# Side-chain changes in a minibinder against an SRPBCC family protein

The starting design is a 70-residue minibinder that meets its target, an SRPBCC family protein from unclassified Caldilineaceae, with two helices and their connecting loop.

Target sequence: MARVISTSQTIRKSPAEVWEVLTDWPKATAWMPSVMSMQAEGPTQVGTKINYRTRRDTFHSTITELDEGRKLTLRTEHGSVTADYTYDLVDVAEGTKVSLNATCELSGHQWFSPILRLMMRLTDGSQIKKLKSMAEAS

Starting design: NVSLGLIRRLARRYRELRREVARFVEAAEKRPGNPDVSFPDFAAVVSEGSDVGQALDRARRRYRRQNGLS

The two are predicted to dock like this:
């Protein structure tokens, strides 16, 4: 699968501090402005479902990869659409380099595939800039 | 049996969903960071559009077969 989003930011905080912000689910609304609420259905671990609400509806993501302080993958499945958001944290001299690699896939009627990719970039392409701003402000 | 009424309803819904997809894209391009436009909300519309599109294709093929068309 080709990456739809492939961006990075250097955050002037330690990997542990950035990880805490990244996985503080109820506070995700501060760096995901379309999300009105977010909470995990249990401990932050592989297999845990993350529930979140937008103005229009409620959704779920599942944690599919987790290496504490280093890597997190959230998978969202909604009918024919599957999306993966993978965050990687690397300790660097200036703090933490955070990379976001996101993909989406449509099964079924393919007319929508280019539009789906465009919308992922338009809505979430700047996500880790907002994560950086929030993490550096705390 | 598949009716023309069903095909017309599916075709109308498919067109509505394609228009809604276009409105989402337009809104996202016009106001970056608009909280009323989110990827999961858009994905839900696309998912329904894909389902209806497939149902429409299947209904048209079945109708043609029932009436000796190709």
């Amino acid at each position: 699968m080709a990456r739809v989003i492939s961006t990075s930011q250097t955050i002037r905080k330690s990997p542990a501090e950035v990880w805490e912000v990244l996985t503080d689910w109820p506070k995700a609304t501060a760096w995901m402005p379309s999300v009105m609420s977010m909470q995990a259905e249990g401990p932050t671990q592989v297999g845990t479902k993350i529930n979140y609400r937008t103005r229009r509806d409620t959704f779920h993501s599942t944690i599919t990869e987790l290496d504490e302080g280093r890597k997190l993958t959230l998978r969202t499945e909604h009918g024919s659409v599957t999306a993966d958001y993978t965050y990687d944290l690397v300790d660097v001299a200036e703090g933490t380099k955070v990379s976001l690699n996101a993909t989406c896939e449509l099964s079924g009627h393919q007319w929508f595939s280019p539009i789906l990719r465009l919308m992922m970039r338009l809505t979430d392409g700047s996500q880790i800039k907002k994560l950086k701003s929030m993490a550096e402000a705390s | 049996n598949v009716s023309l009424g069903l095909i017309r309803r599916l075709a109308r819904r498919y067109r509505e969903l394609r228009r809604e997809v276009a409105r989402f894209v337009e809104a996202a391009e016009k106001r970056p960071g608009n909280p009323d436009v989110s990827f999961p909300d858009f994905a839900a519309v696309v998912s329904e559009g894909s389902d209806v599109g497939q149902a429409l294709d299947r209904a048209r093929r079945r109708y043609r077969r029932q009436n000796g068309l190709s």

Binder helix 1 lies along the target's W111 to L122 stretch, and the loop passes target R55. Helix 2 runs from a nonpolar patch around target L116 and M120, past target H78, to target H109. All structures and effects on binding here are computed, with each outcome reflecting how a structure prediction model judges the interface.

## Trial 1: S38T, D41N, A43G, G53P

Problem: In the binder's loop, S38 grazes target S34, T54 and T123. In helix 2, D41 hydrogen-bonds to target T54, A43 touches target V81, and G53 brushes target H109. What do S38T, D41N, A43G and G53P do?

Solution: The model finds binding much less likely and cannot place the variant reliably. Proline and glycine both tend to destabilize helices, so helix 2 may suffer. The starting design stays.

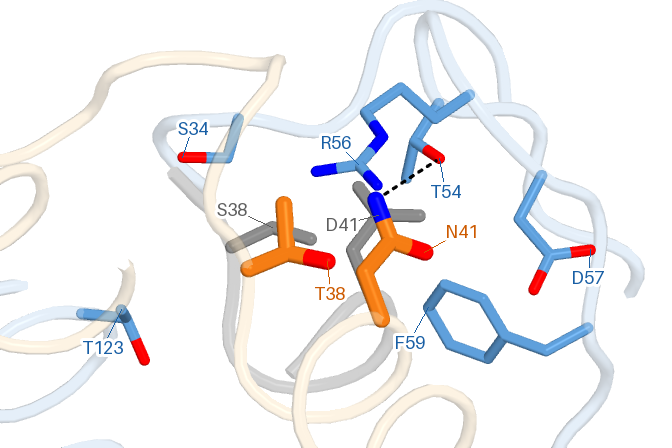
D41N and S38T near target S34, T54, R56 and F59, with old side chains gray, new ones orange and target residues blue. In every panel, a dashed line is a polar contact in that particular model; the discussion ignores those that don't recur across predictions.

## Trial 2: D36R, S38V, V46Y, Q54I

Problem: D36R replaces a salt bridge partner of target R55, and S38V alters the lightly engaged loop serine. V46Y enlarges a residue against target L106, F112 and L116, while Q54I replaces one touching target G108. How does the design fare?

Solution: It is less likely to bind, by the model, and is dropped. Binder R36 puts a positive charge beside target R55. Binder Y46 reaches target W111 and I115, while helix 1 loses its contacts with target F112. Repulsion and crowding are both plausible causes.

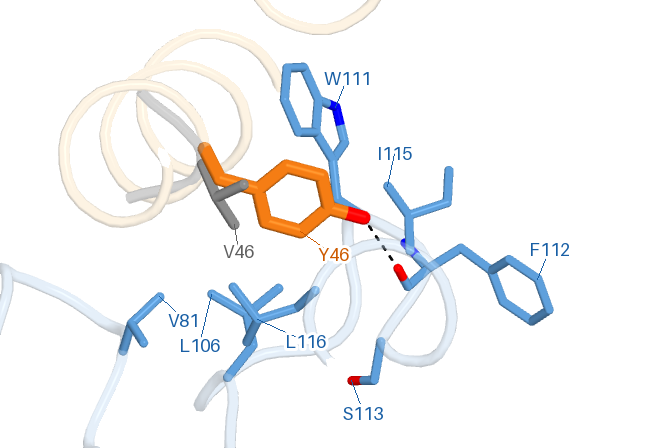
V46Y among target L106, W111, F112, I115 and L116.

## Trial 3: E20R, D36N

Problem: E20 in binder helix 1 forms a salt bridge with target R56, as D36 does with target R55. What happens when E20R and D36N remove both?

Solution: Predicted binding is about as likely as before, so the starting design stays. Binder R20 finds no lasting partner, but N36 hydrogen-bonds to target R55, perhaps standing in for the charge pair.

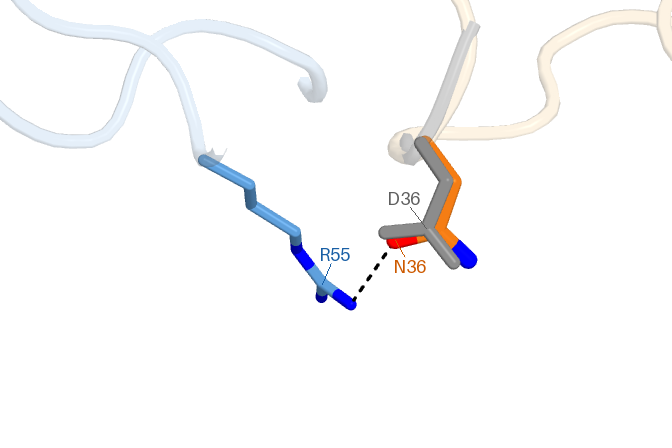
D36N beside target R55.

## Trial 4: A22F, E29R, G33D, A43M

Problem: A22F in helix 1 and G33D in the loop alter residues without stable target contacts. E29R replaces one skimming target L118 and L122, and A43M lengthens one touching target V81. What is the effect?

Solution: By the model, this variant is more likely to bind, and it becomes the best design so far. Binder F22 rests against target W111 and I115, R29 meets target L122, and D33 pairs with target K130. Binder M43 extends across target T76, H78, V81, T82 and A83. Covering more nonpolar surface probably helps, though no change is tested alone.

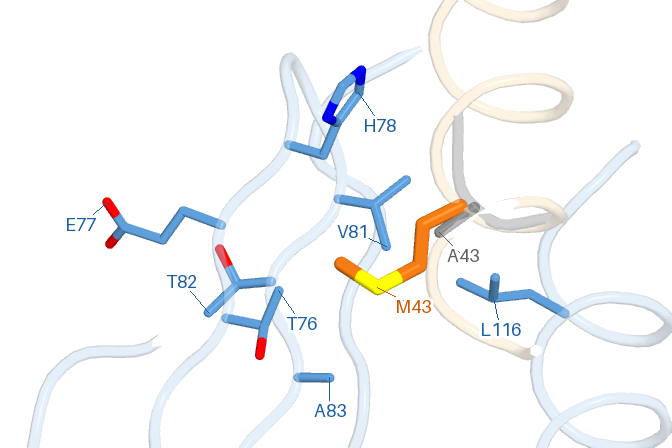
A43M against target T76, H78, V81 and A83.

## Trial 5: F24L, D33Q, S38G, F42W

Problem: Binder F24 lies against target R56 and M119, D33 pairs with target K130, S38 sits at the interface's edge, and F42 touches target I115, L116 and M119. Do F24L, D33Q, S38G and F42W help?

Solution: Binding becomes less likely, by the model, and the changes are discarded. Binder L24 loses steady contact, Q33 cannot keep the salt bridge, and W42 misses target L116. The phenylalanines may fit better around target M119.

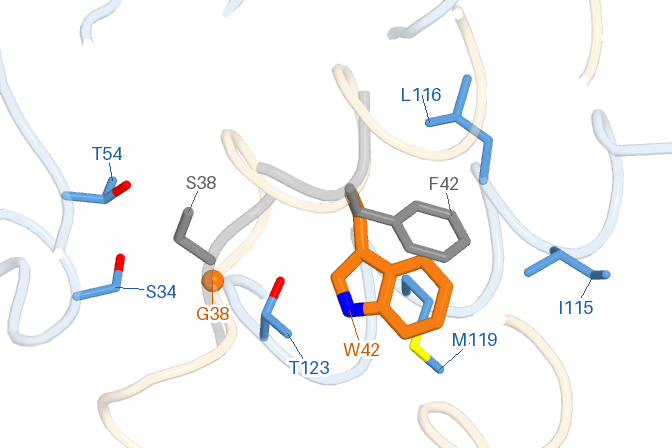
F42W and S38G with target S34, I115, L116, M119 and T123.

## Trial 6: V21A, S50A

Problem: V21 in binder helix 1 touches target F112 and I115. S50 in helix 2 hydrogen-bonds to the backbone of target H109. What follows from V21A and S50A?

Solution: The model rates this variant more likely to bind, making it the best design so far. Binder A21 keeps target F112, and A50 settles against target L106, while the salt bridge from binder D33 disappears. Small, helix-favoring alanines may let the helices seat better, but the contacts alone do not explain the gain.

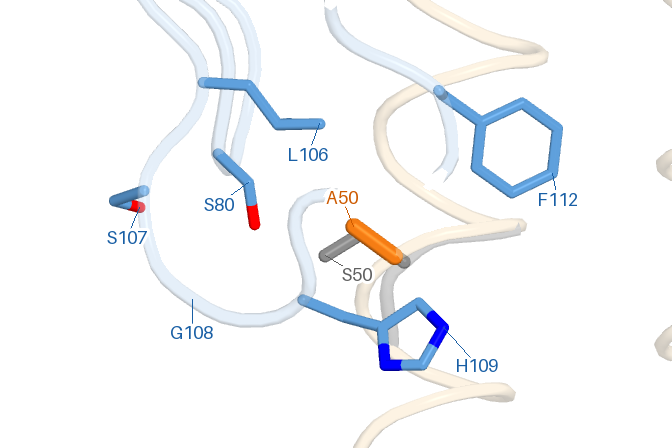
S50A near target L106, S107 and H109.

## Trial 7: F39L, V46R, G53E, Q54N

Problem: In binder helix 2, F39 nestles among target C104, L116, M119 and M120, and V46 among target V81, L106, F112 and L116. G53 and Q54 skim target H109. How do F39L, V46R, G53E and Q54N fare?

Solution: The variant is far less likely to bind, by the model, which finds no dependable placement. Shrinking F39 and putting a charge into V46's greasy surroundings are both suspects. The trial 6 design stays.

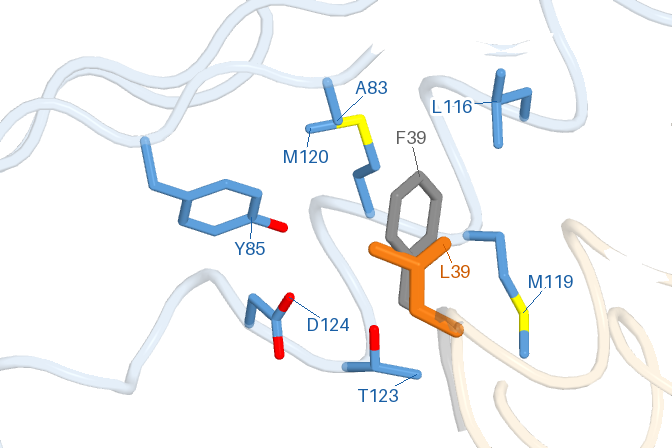
F39L among target Y85, L116, M119 and M120.

## Trial 8: Y14H, P35W

Problem: Y14 in binder helix 1 hydrogen-bonds to target H109 and touches target F112. Loop residue P35 leans on target R55. What do Y14H and P35W bring?

Solution: They make binding less likely, by the model, and are not kept. Binder H14 touches target W111 and F112 but loses the hydrogen bond, and W35 only grazes target S34 and R55. Tyrosine's reach or proline's rigidity may be missed.

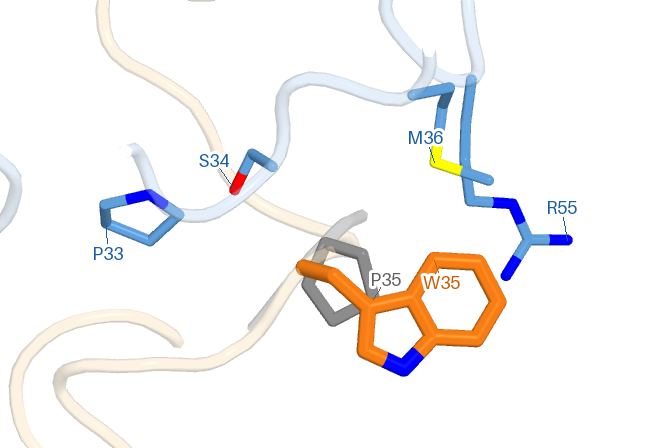
P35W near target P33, S34 and R55.

## Trial 9: Y14N, E20L, D36E, F39Y

Problem: Y14N replaces the binder's ring at target H109, while E20L and D36E alter the partners of target R56 and R55. F39Y adds a hydroxyl near target L116 and M120. What results?

Solution: Predicted binding is much less likely, with no trustworthy arrangement of the complex. A buried hydroxyl could be costly, as could losing the Y14 ring. None of these changes carries forward.

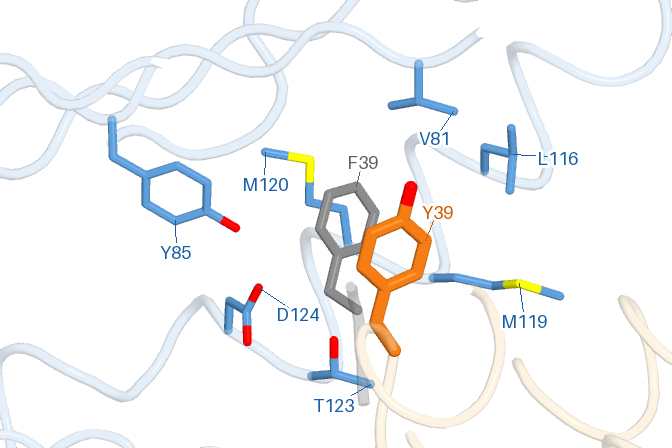
F39Y beside target Y85, L116, M119 and M120.

## Trial 10: L17I, R29V, A44I, D51I

Problem: In binder helix 1, L17 brushes target F112 and R29 touches target L122. In helix 2, A44 meets target H78 and D51 hydrogen-bonds to target S80. What comes of L17I, R29V, A44I and D51I?

Solution: The model sees about the same likelihood of binding, so the best design so far stands. Binder I17 engages target F112, V29 keeps target L122, and I44 adds target D57 and F59. The hydrogen bond to target S80 and salt bridge to target R56 are lost, so gains and losses may cancel.

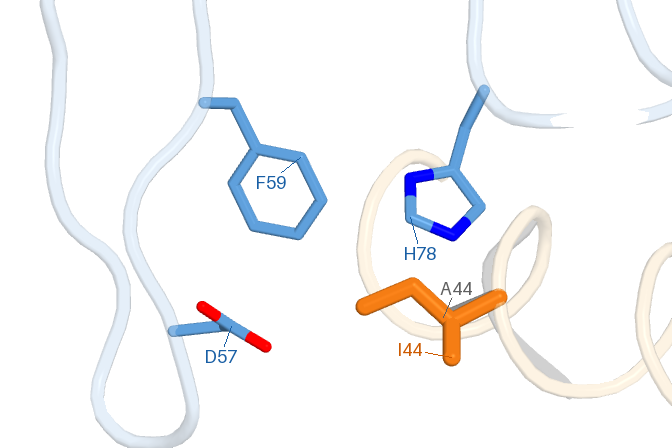
A44I with target D57, F59 and H78.

## Trial 11: E20D, F22L

Problem: E20D shortens the binder's partner for target R56, and F22L replaces the ring against target W111 and I115. How does the design respond?

Solution: It is less likely to bind, by the model, and is set aside. Neither new residue holds a stable target contact. Since trial 3 tolerates losing the E20 salt bridge, the missing ring is the likelier cause.

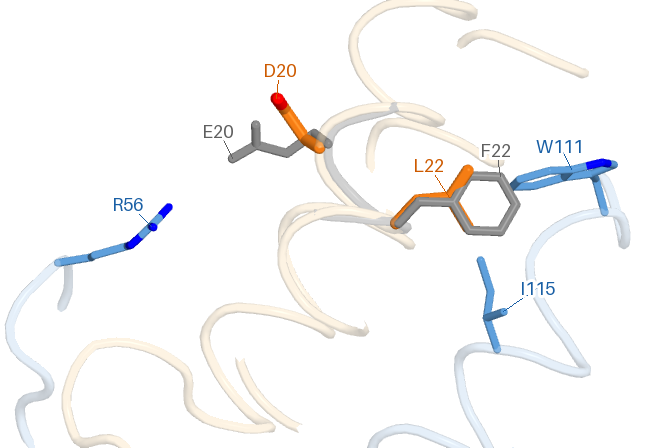
F22L and E20D with target R56, W111 and I115.

## Trial 12: E20Q, D57N

Problem: Binder E20 pairs with target R56, and D57 in binder helix 2 hydrogen-bonds to target H109. What if E20Q and D57N neutralize both?

Solution: Binding is about equally likely, by the model, and the changes are not adopted. Binder Q20 lets go of the target, while N57 keeps the hydrogen bond. Neither charge appears essential.

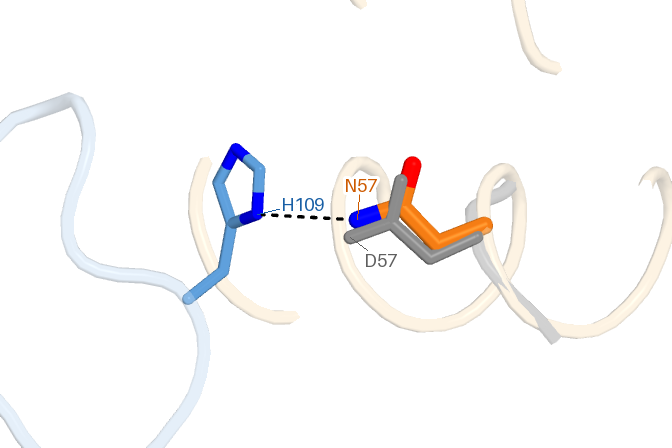
D57N beside target H109.

## Trial 13: F39W, A44V

Problem: F39W enlarges the binder's ring among target C104, L116, M119 and M120. A44V adds bulk beside target H78. What is the outcome?

Solution: By the model, binding is far less likely, and the variant's position is uncertain. Trial 10 accommodates isoleucine at binder position 44, which points toward tryptophan overfilling its site. The best design so far remains.

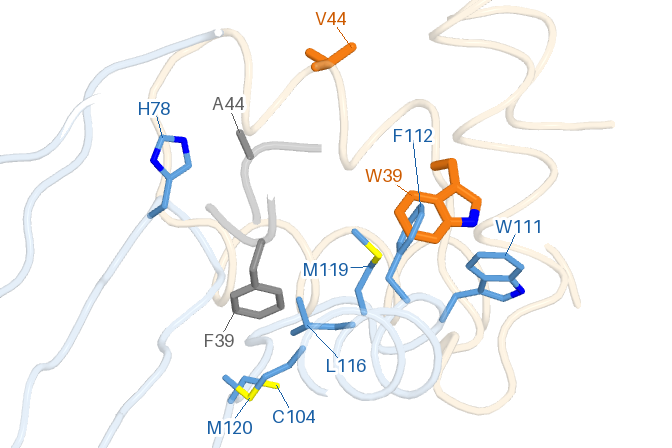
F39W and A44V, laid onto the earlier design's pose, with target H78, C104, L116, M119 and M120.

## Trial 14: R29K, D36N

Problem: Binder R29 rests on target L122, and D36 forms its salt bridge with target R55. What do R29K and D36N do?

Solution: The modelled likelihood of binding is essentially unchanged, and neither change is kept. Binder K29 still touches target L122, and N36 again hydrogen-bonds to target R55, suggesting that a neutral partner suffices.

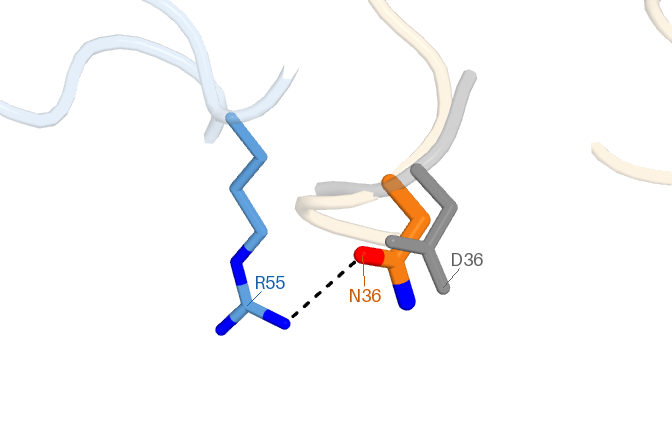
D36N next to target R55.

## Trial 15: D41L, G49M

Problem: In binder helix 2, D41 hydrogen-bonds to target T54 and touches target R56 and F59, while G49 grazes target F112. How do D41L and G49M fare?

Solution: The model judges the variant less likely to bind, so it is dropped. Binder L41 loses target T54. Binder M49 meets target F112, while Y14 and R18 lose it. The missing hydrogen bond or a reshuffling around that ring could be responsible.

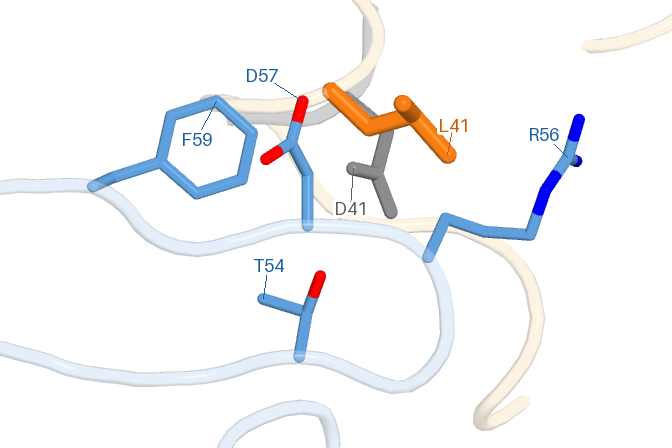
D41L with target T54, R56 and F59.

## Trial 16: G53P, D57K

Problem: In binder helix 2, G53 skims target H109 and D57 hydrogen-bonds to it. What follows from G53P and D57K?

Solution: This variant is much less likely to bind, by the model, and has no reliable placement. Proline may distort the helix, as suspected in trial 1, though the charge reversal could contribute. Neither change is kept.

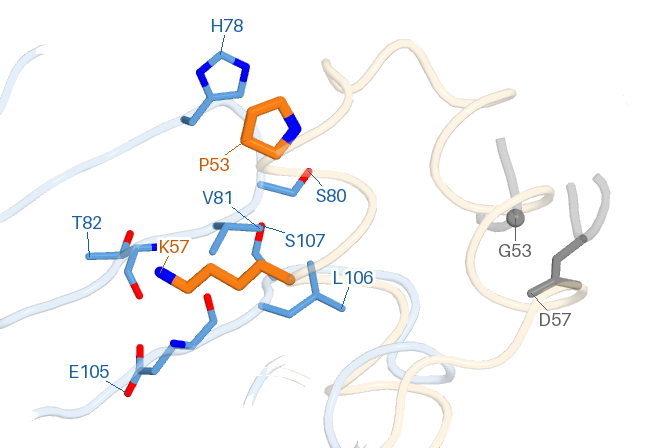
G53P and D57K, laid onto the earlier design's pose, with target H78, S80, V81 and L106.

## The final design

The overall best comes from trial 6 and carries V21A, A22F, E29R, G33D, A43M and S50A. By the model, it is far more likely to bind than the start, and its interface is predicted with confidence.

Final design: NVSLGLIRRLARRYRELRREAFRFVEAARKRPDNPDVSFPDFMAVVSEGADVGQALDRARRRYRRQNGLS

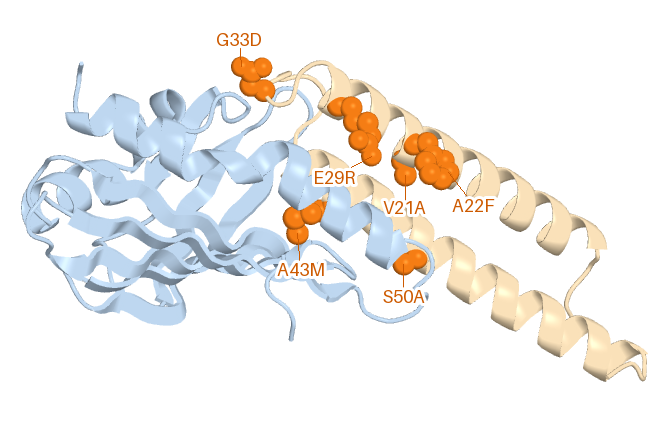
The final complex, with the target pale blue, the binder pale orange and side chains that differ from the start as orange spheres.

## What this target wants from a binder

The predictions favor well-fitted nonpolar side chains along the target's W111 to M120 stretch and neighboring strands. In the binder, that means phenylalanine at 22, 24, 39 and 42, methionine at 43, valine at 46, and alanine at 21 and 50. Every variant replacing F39 fares far worse, although each carries other changes too.

Around this core, the predictions favor keeping binder Y14 and D41, which hydrogen-bond to target H109 and T54. Binder positions 36 and 57 accept aspartate or asparagine, and positions 20, 29 and 44 allow some variety.

The predictions argue against proline within binder helix 2, bulk or charge at binder position 46, a positive charge facing target R55, and trading the binder's contacting phenylalanines for leucine or tryptophan.